The binder covers a patch of 1,4-dihydroxy-2-naphthoyl-CoA hydrolase from Planctomycetota where a strand and its adjoining turn lie beside an alanine-rich helix. The strand and turn offer backbone groups and polar side chains, while the helix presents a low, nonpolar face.

Target sequence: MPFPFETLRRVEFRDTDAAGIMHFSVYFTFMEEAEHEMLRSVGLSVYMEHEGAALSWPRVSVNCDYSKAVKFEDEIRIEAGLERIGNRSATYLFRFSRGEEVVATGRITSVCCRLEHDQPPRSQPIPAAIAARLAPLVMSE

Starting binder, a 64-residue miniprotein: RDVREVFVRSKDGRLYRLVITRVPEAKDPNERYTVVIVDEDDDGRIVKVASEAEVQAIIRELLQ

Predicted starting complex, target first:
Amino acid sequence: MPFPFETLRRVEFRDTDAAGIMHFSVYFTFMEEAEHEMLRSVGLSVYMEHEGAALSWPRVSVNCDYSKAVKFEDEIRIEAGLERIGNRSATYLFRFSRGEEVVATGRITSVCCRLEHDQPPRSQPIPAAIAARLAPLVMSE
Amino acid sequence: RDVREVFVRSKDGRLYRLVITRVPEAKDPNERYTVVIVDEDDDGRIVKVASEAEVQAIIRELLQ
């Protein structure tokens, strides 16, 4: 399953506990950063607009499965892509590796919402122009 | 970008939304069209095809 995007992170002191092991919550920060870099690579921003209205992408599910501990100064390759795209939602898949070894796998599902003045955000279909820019990031089966 | 949107209702009443993007610069000539297919249940998939004729074949298949 080829990933369309990758980036690198080095485990820093601030990312670790006293034993030098990366704290589990750091993976979520890394996933969000990789997602944003990937969106920029296709000309999108986390702050999207469509027909004069701001769109937001609230997270409705996030998870990460950890298989190997990672420590201070390890270099982590983060591969990212869209596992699927729906009418209103998208699921991102992330694979974390140290060298050739997979150390974690994560997913984020977000829903396309329109922001309106003095109203709760409302979900809506992903605009066609945005879906077209996301399509190259969708991973082949 | 040459992007268009098509709605298809199948015989069983399901509504499909297709977002069709022509990608003439694709290195693989079999991937010159990208079709995002989504339905009312927020299920989606993507198909890459070489030609408009193949896009029309997808539409015909969904109509059944």

All structures and changes in binding described here are computed, and none is confirmed by measurement. Each step makes one or more swaps in the working design, meaning the best binder so far, and is compared with it.

## Step 1: E5K

Binder Glu5 lies on the first strand, with no assignable contacts because the starting design has no reliable placement on the target. Would E5K change binding? Yes, it is predicted to weaken it. The variant cannot be placed reliably either, so contacts offer no explanation.

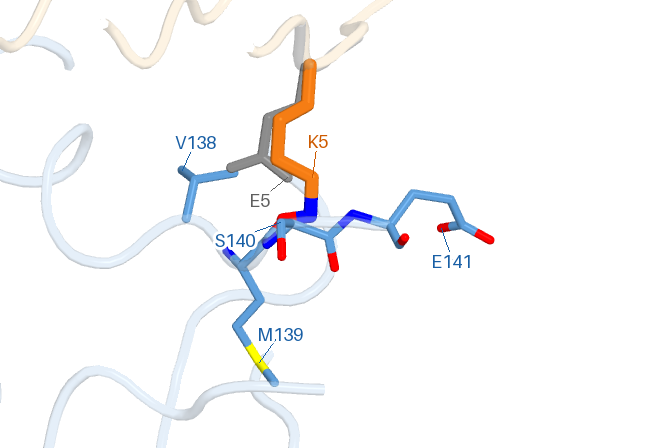
E5K, with the old binder laid onto the new pose, shows the old side chain in gray, the new in orange, and target Val138, Met139, Ser140 and Glu141 in blue. In every panel, a dashed line is a polar contact in that particular model; only those that persist from model to model count as bonds in the text.

## Step 2: V38F

Binder Val38, on the third strand, likewise has no defined partners. Is V38F harmful or helpful? Very helpful, by prediction, and it is carried forward. The binder now settles into place, with Phe38 against target Ile85, Gly86, Asn87 and Ala131. The ring probably fills a space between turn and helix that valine cannot span.

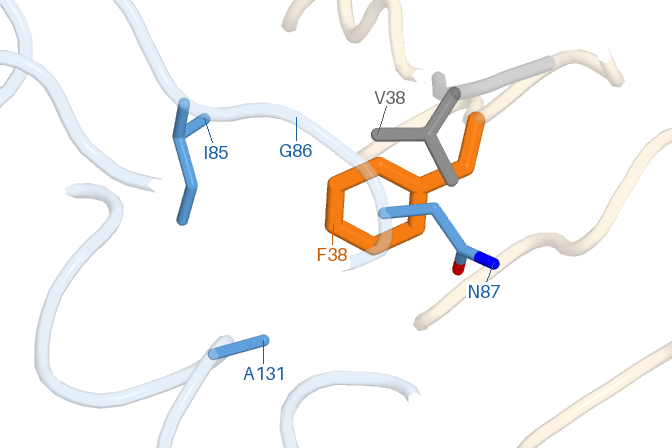
V38F beside target Ile85, Gly86, Asn87 and Ala131.

## Step 3: F38T

F38T replaces the binder ring that bridges the target's turn and helix. If only improvements are worth keeping, does it qualify? It doesn't; predicted binding goes down. Thr38 touches target Gly86 and hydrogen-bonds to Asn87 but misses Ile85 and Ala131, and binder Gly44 loses its backbone hydrogen bond with target Ile85. The new polar contact seems poor compensation.

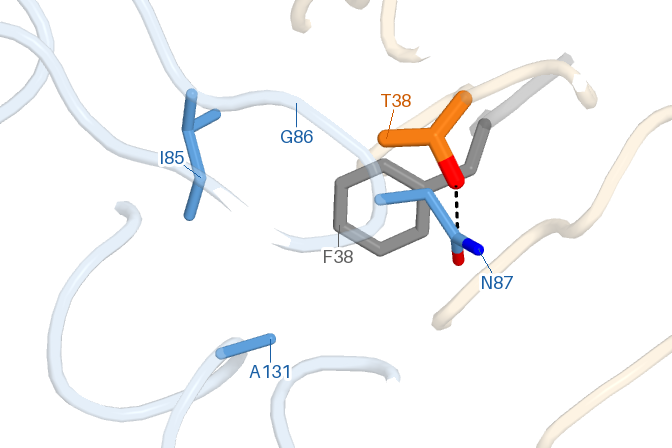
F38T beside target Ile85, Gly86, Asn87 and Ala131.

## Step 4: E5H

In the working design, Glu5 rests on target Ala128. Would E5H leave it binding any differently? Yes, more weakly in the model. His5 still meets Ala128, and binder Val19 gains contact with target Ala132, so the contacts do not explain the decline.

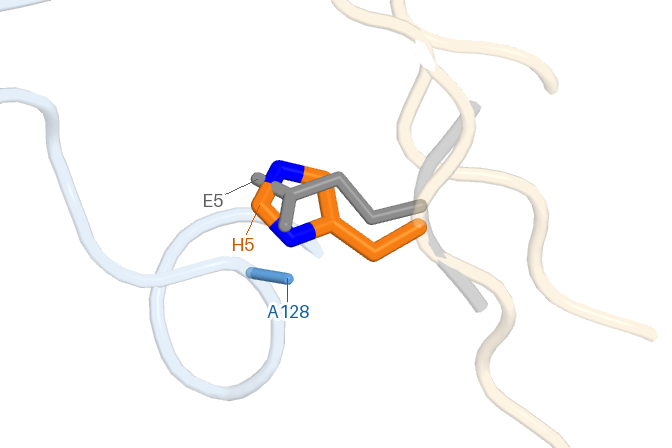
E5H beside target Ala128.

## Step 5: V3I

Binder Val3, on the first strand, lies against target Ala128 and Ala132. Does V3I help or harm? Neither, the prediction suggests, and valine stays. Ile3 also reaches target Ala129, but that extra nonpolar contact appears to add little.

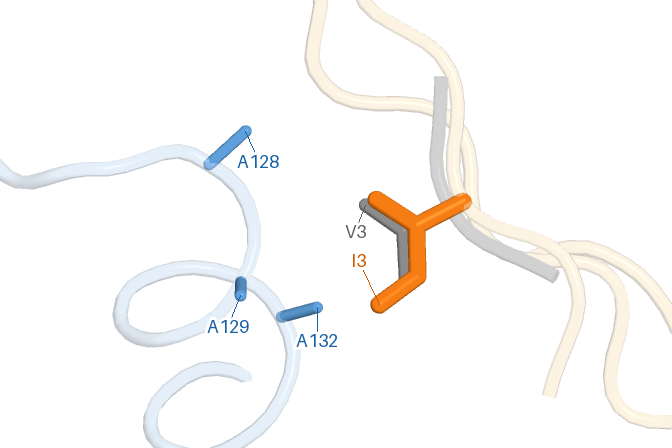
V3I beside target Ala128, Ala129 and Ala132.

## Step 6: R17I

From the second strand, binder Arg17 hydrogen-bonds to target Asn87 and the backbone of Ile126. Does R17I qualify as an improvement? It doesn't; computed binding falls sharply, and the binder's placement becomes uncertain. Isoleucine's side chain cannot donate hydrogen bonds, so a tie between the binder and both target loops is probably lost.

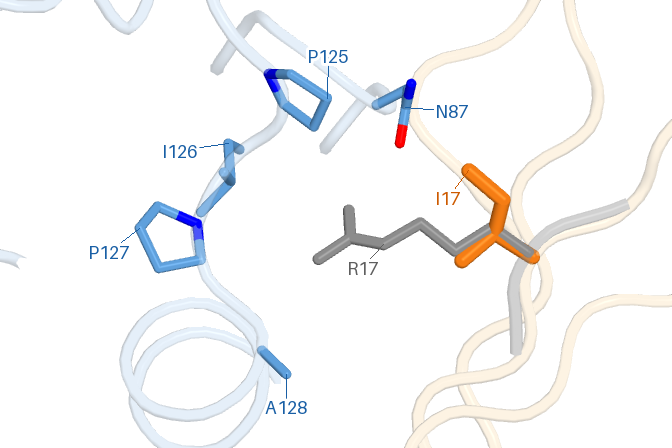
R17I laid onto the earlier pose, near target Asn87 and Pro125 through Ala128.

## Step 7: F38A

Binder Phe38 covers target Ile85, Gly86, Asn87 and Ala131. Would F38A make a difference? Yes, predicted binding is far weaker, with no dependable bound arrangement. A methyl group presumably leaves most of the ring's space empty.

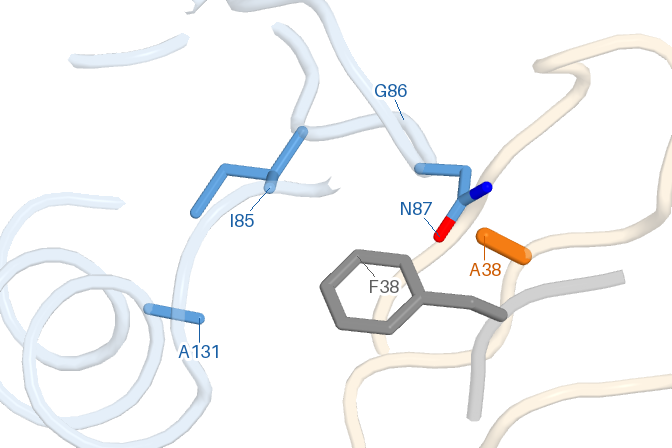
F38A beside target Ile85, Gly86, Asn87 and Ala131.

## Step 8: D43N

Binder Asp43, on the fourth strand, only grazes target Arg84 through Asn87. Is D43N harmful or helpful? Helpful, according to the model, and it joins the working design. Asn43 brushes target Arg84, Ile85 and Gly86, which hardly explains the gain. Removing a negative charge next to binder Asp42 may ease local repulsion.

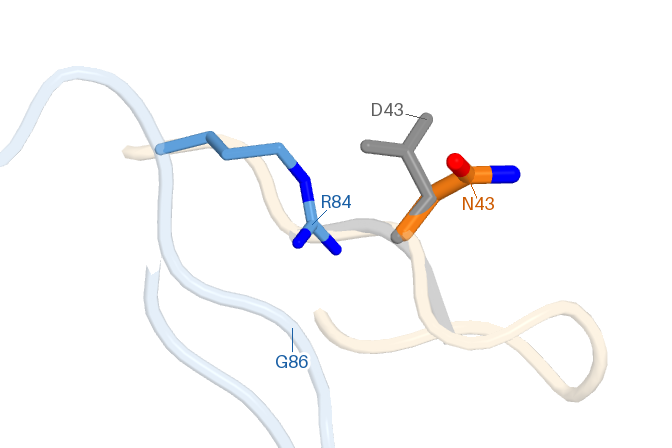
D43N beside target Arg84 and Gly86.

## Step 9: E5D+F38Y

Binder Glu5 now just skims target Ala128, while Phe38 still spans turn and helix. Does E5D+F38Y earn a place? It doesn't; expected binding drops steeply, and the binder has no clear seat. Tyrosine's hydroxyl may fit badly in the ring's space, but the shorter acid at position 5 could also contribute.

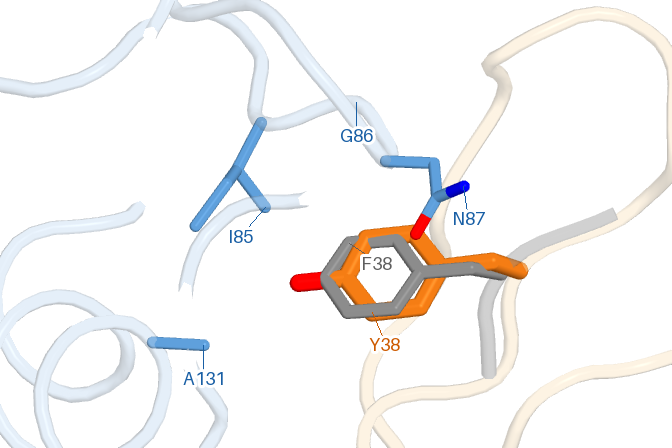
F38Y beside target Ile85, Gly86, Asn87 and Ala131.

## Step 10: L63A

Leu63, in the binder's helix, makes no lasting contact with the target. Would L63A alter binding? No, the prediction is essentially unchanged, and leucine stays. Ala63 is also out of steady contact, which likely explains the indifference.

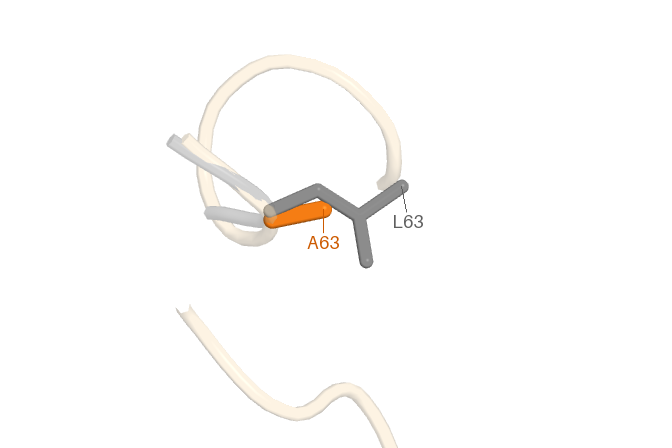
L63A, with no target residue close enough to draw.

## Step 11: R17E

Binder Arg17 links target Asn87 and the Ile126 backbone. Is R17E harmful or helpful? Very harmful, by prediction, leaving no trustworthy placement. Glutamate is shorter and negatively charged, and probably cannot satisfy the oxygens that accept arginine's hydrogen bonds.

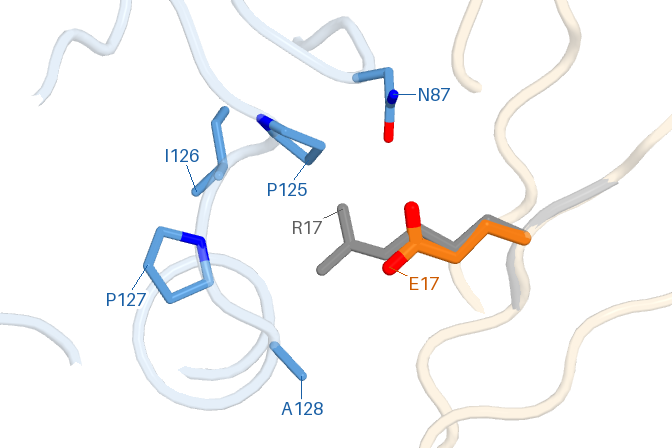
R17E laid onto the earlier pose, near target Asn87 and Pro125 through Ala128.

## Step 12: I46V

Binder Ile46, on the fourth strand, leans on target Ala135 and Val138. Does I46V qualify as a gain? It doesn't; modelled binding is flat, so isoleucine remains. Val46 keeps Val138 and gives up Ala135, suggesting that the latter contact is dispensable here.

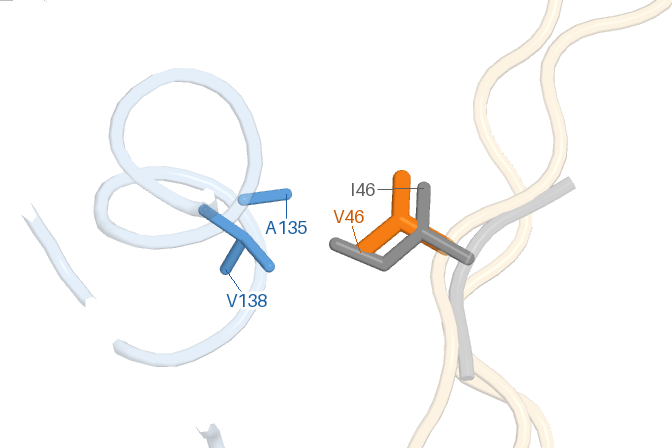
I46V beside target Ala135 and Val138.

## Step 13: F38W

F38W enlarges the binder ring that sits on target Ile85, Gly86, Asn87 and Ala131. Would binding differ? Yes, it is predicted to be weaker. Trp38 keeps those partners and hydrogen-bonds to the Ile85 and Gly86 backbone, and binder Asp42 gains contact with target Asn87. However, binder Gly44 loses its bond to target Ile85, so the larger ring may nudge the strands apart.

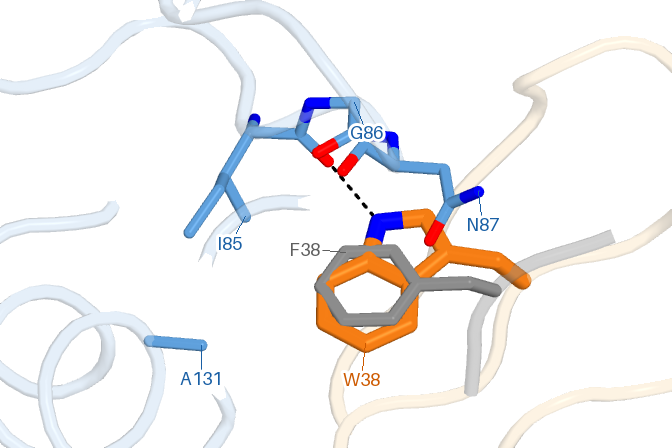
F38W beside target Ile85, Gly86, Asn87 and Ala131.

## Step 14: G44W

Binder Gly44, on the fourth strand, hydrogen-bonds backbone to backbone with target Ile85. Does G44W help or harm? It does great harm to computed binding. Trp44 lies against target Arg84, Ile85 and Val138, but the backbone bond is gone. Binder Phe38 also leaves target Ala131, and binder Asp42 loses its contact with target Gly86 and its bond to the Arg88 backbone. The added bulk probably prevents a close approach.

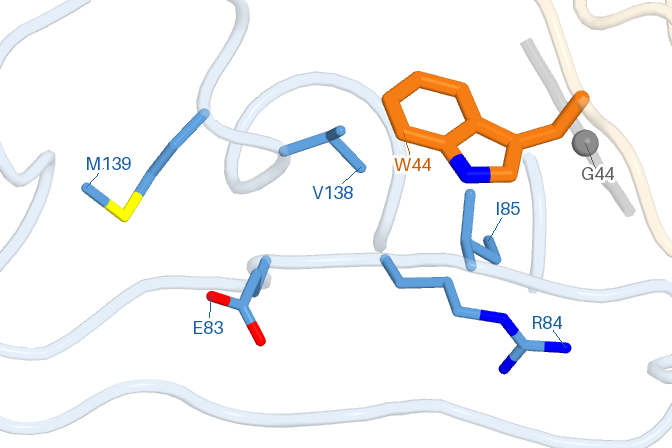
G44W beside target Glu83, Arg84, Ile85, Val138 and Met139.

## Step 15: R17P

R17P removes the binder side chain that bonds to target Asn87 and Ile126. Does it make the cut? It doesn't; predicted binding is far lower, and no convincing pose remains. Proline cannot supply those hydrogen bonds and may also distort the strand.

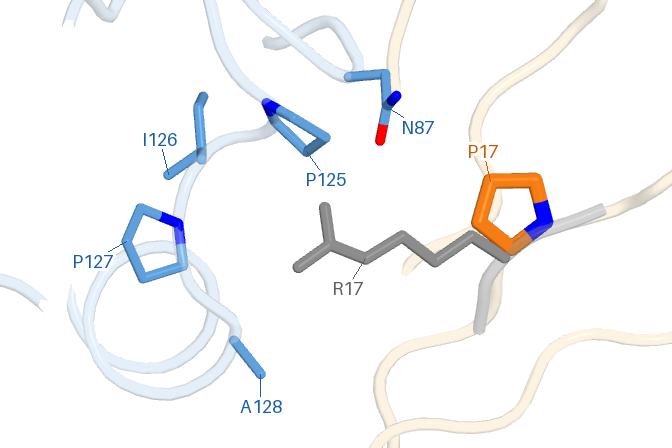
R17P laid onto the earlier pose, near target Asn87 and Pro125 through Ala128.

## Step 16: N43D+G44V

Binder Asn43 brushes target Arg84 through Gly86, and binder Gly44 bonds to the Ile85 backbone. Would N43D+G44V change binding? Yes, it weakens in the model. Asp43 has no steady partner, and Val44 touches target Ile85 and Gly86 without the backbone bond. Binder Asp39 gains a backbone hydrogen bond to target Asn87, but binder Arg17 loses its bond there, and binder Asp42 loses those to target Arg88 and Ser89. Crowding by valine is plausible, though undoing step 8 may share the blame.

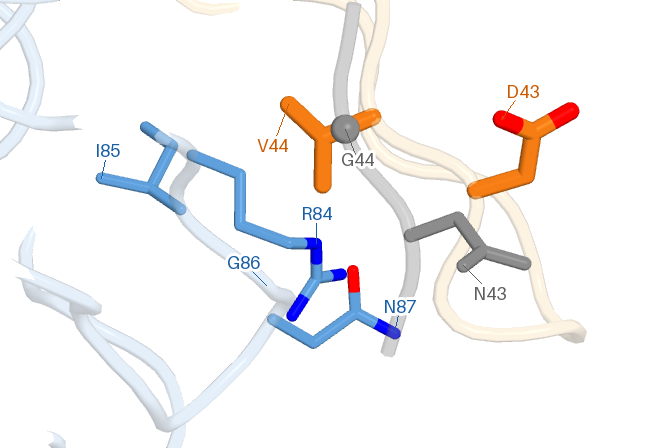
N43D+G44V beside target Arg84, Ile85, Gly86 and Asn87.

## Step 17: V36L+Q64R

Binder Val36, on the third strand, scarcely reaches target Ala135, and the binder's terminal Gln64 has no stable contact. Is V36L+Q64R harmful or helpful? Neither, by prediction, and the pair is set aside. Leu36 settles on target Ala131 and Ala135, while Arg64 stays free. Binder Phe38 loses Ala131, so gain and loss may cancel.

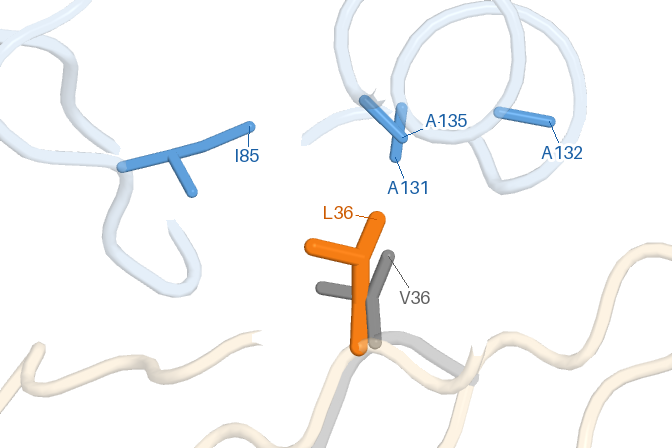
V36L beside target Ile85, Ala131, Ala132 and Ala135.

## Step 18: T21V+V36I

Binder Thr21, on the second strand, rests on target Ala132, and binder Val36 grazes target Ala135. Does T21V+V36I qualify as an improvement? It does; predicted binding goes up, and both swaps are kept. Val21 retains Ala132, trading a hydroxyl for a methyl, and Ile36 meets target Ala131 and Ala135. Both plausibly suit the nonpolar helix face, but neither is tested alone.

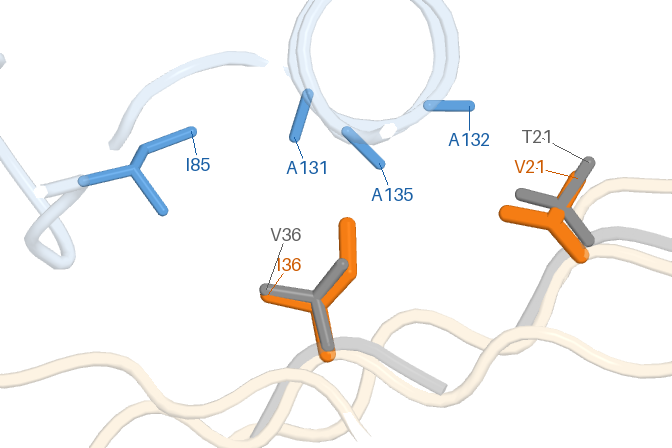
T21V+V36I beside target Ile85, Ala131, Ala132 and Ala135.

## Step 19: F38M

Binder Phe38 now contacts target Ile85, Gly86 and Asn87. Would F38M leave binding any different? Yes, it is expected to be weaker. Met38 keeps Gly86 and Asn87 but misses Ile85, and binder Gly44 loses its backbone bond to that residue. A flexible chain seems to brace this spot less well than a flat ring.

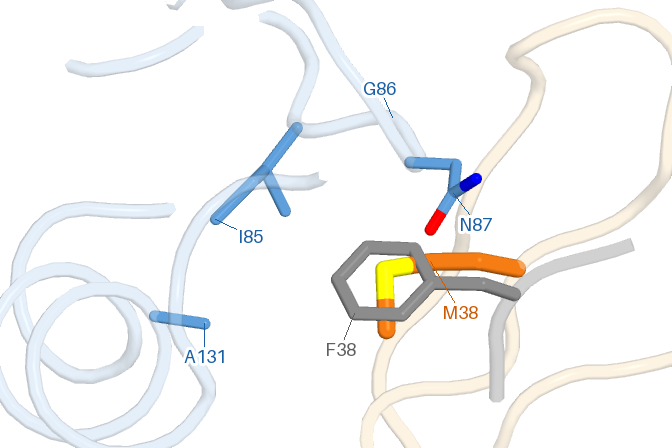
F38M beside target Ile85, Gly86, Asn87 and Ala131.

## What this target wants

The best design overall carries T21V+V36I+V38F+D43N and is predicted to bind far better than the start, with a well-defined interface.

Its sequence: RDVREVFVRSKDGRLYRLVIVRVPEAKDPNERYTVIIFDEDDNGRIVKVASEAEVQAIIRELLQ

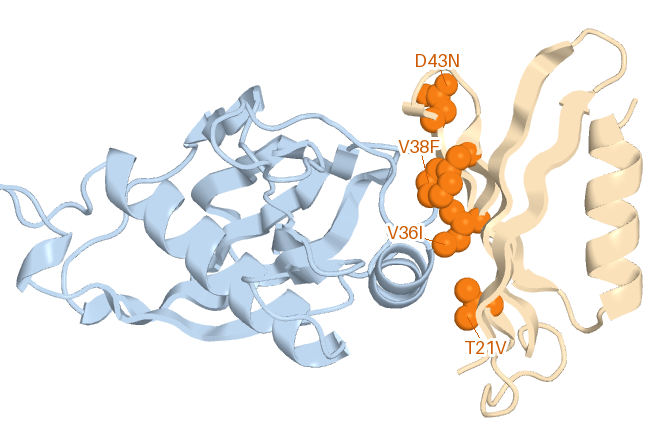
The final complex, with the target pale blue, the binder pale orange and the side chains that differ from the start as orange spheres.

At the target's strand and turn, the predictions favor binder Phe38 over target Ile85 through Asn87, binder Arg17 donating hydrogen bonds to target Asn87 and the Ile126 backbone, and binder Gly44 pairing with the target's Ile85 backbone. Asparagine is preferred to aspartate at binder position 43. Binder Asp42, never swapped, adds a modelled salt bridge to target Arg84 and hydrogen bonds along Asn87 through Ser89.

Over the target's alanine-rich helix, the predictions favor modest nonpolar side chains, with binder Val21 and Ile36 helping as a pair. Valine and isoleucine serve about equally at binder positions 3 and 46, and glutamate fares better than lysine or histidine at position 5.

The predictions argue against replacing binder Arg17, adding bulk at position 44, or putting a smaller, larger or more flexible side chain at position 38. They also caution against chasing new contacts at the expense of the backbone bond between binder Gly44 and target Ile85, since every variant seen to lose it fares worse.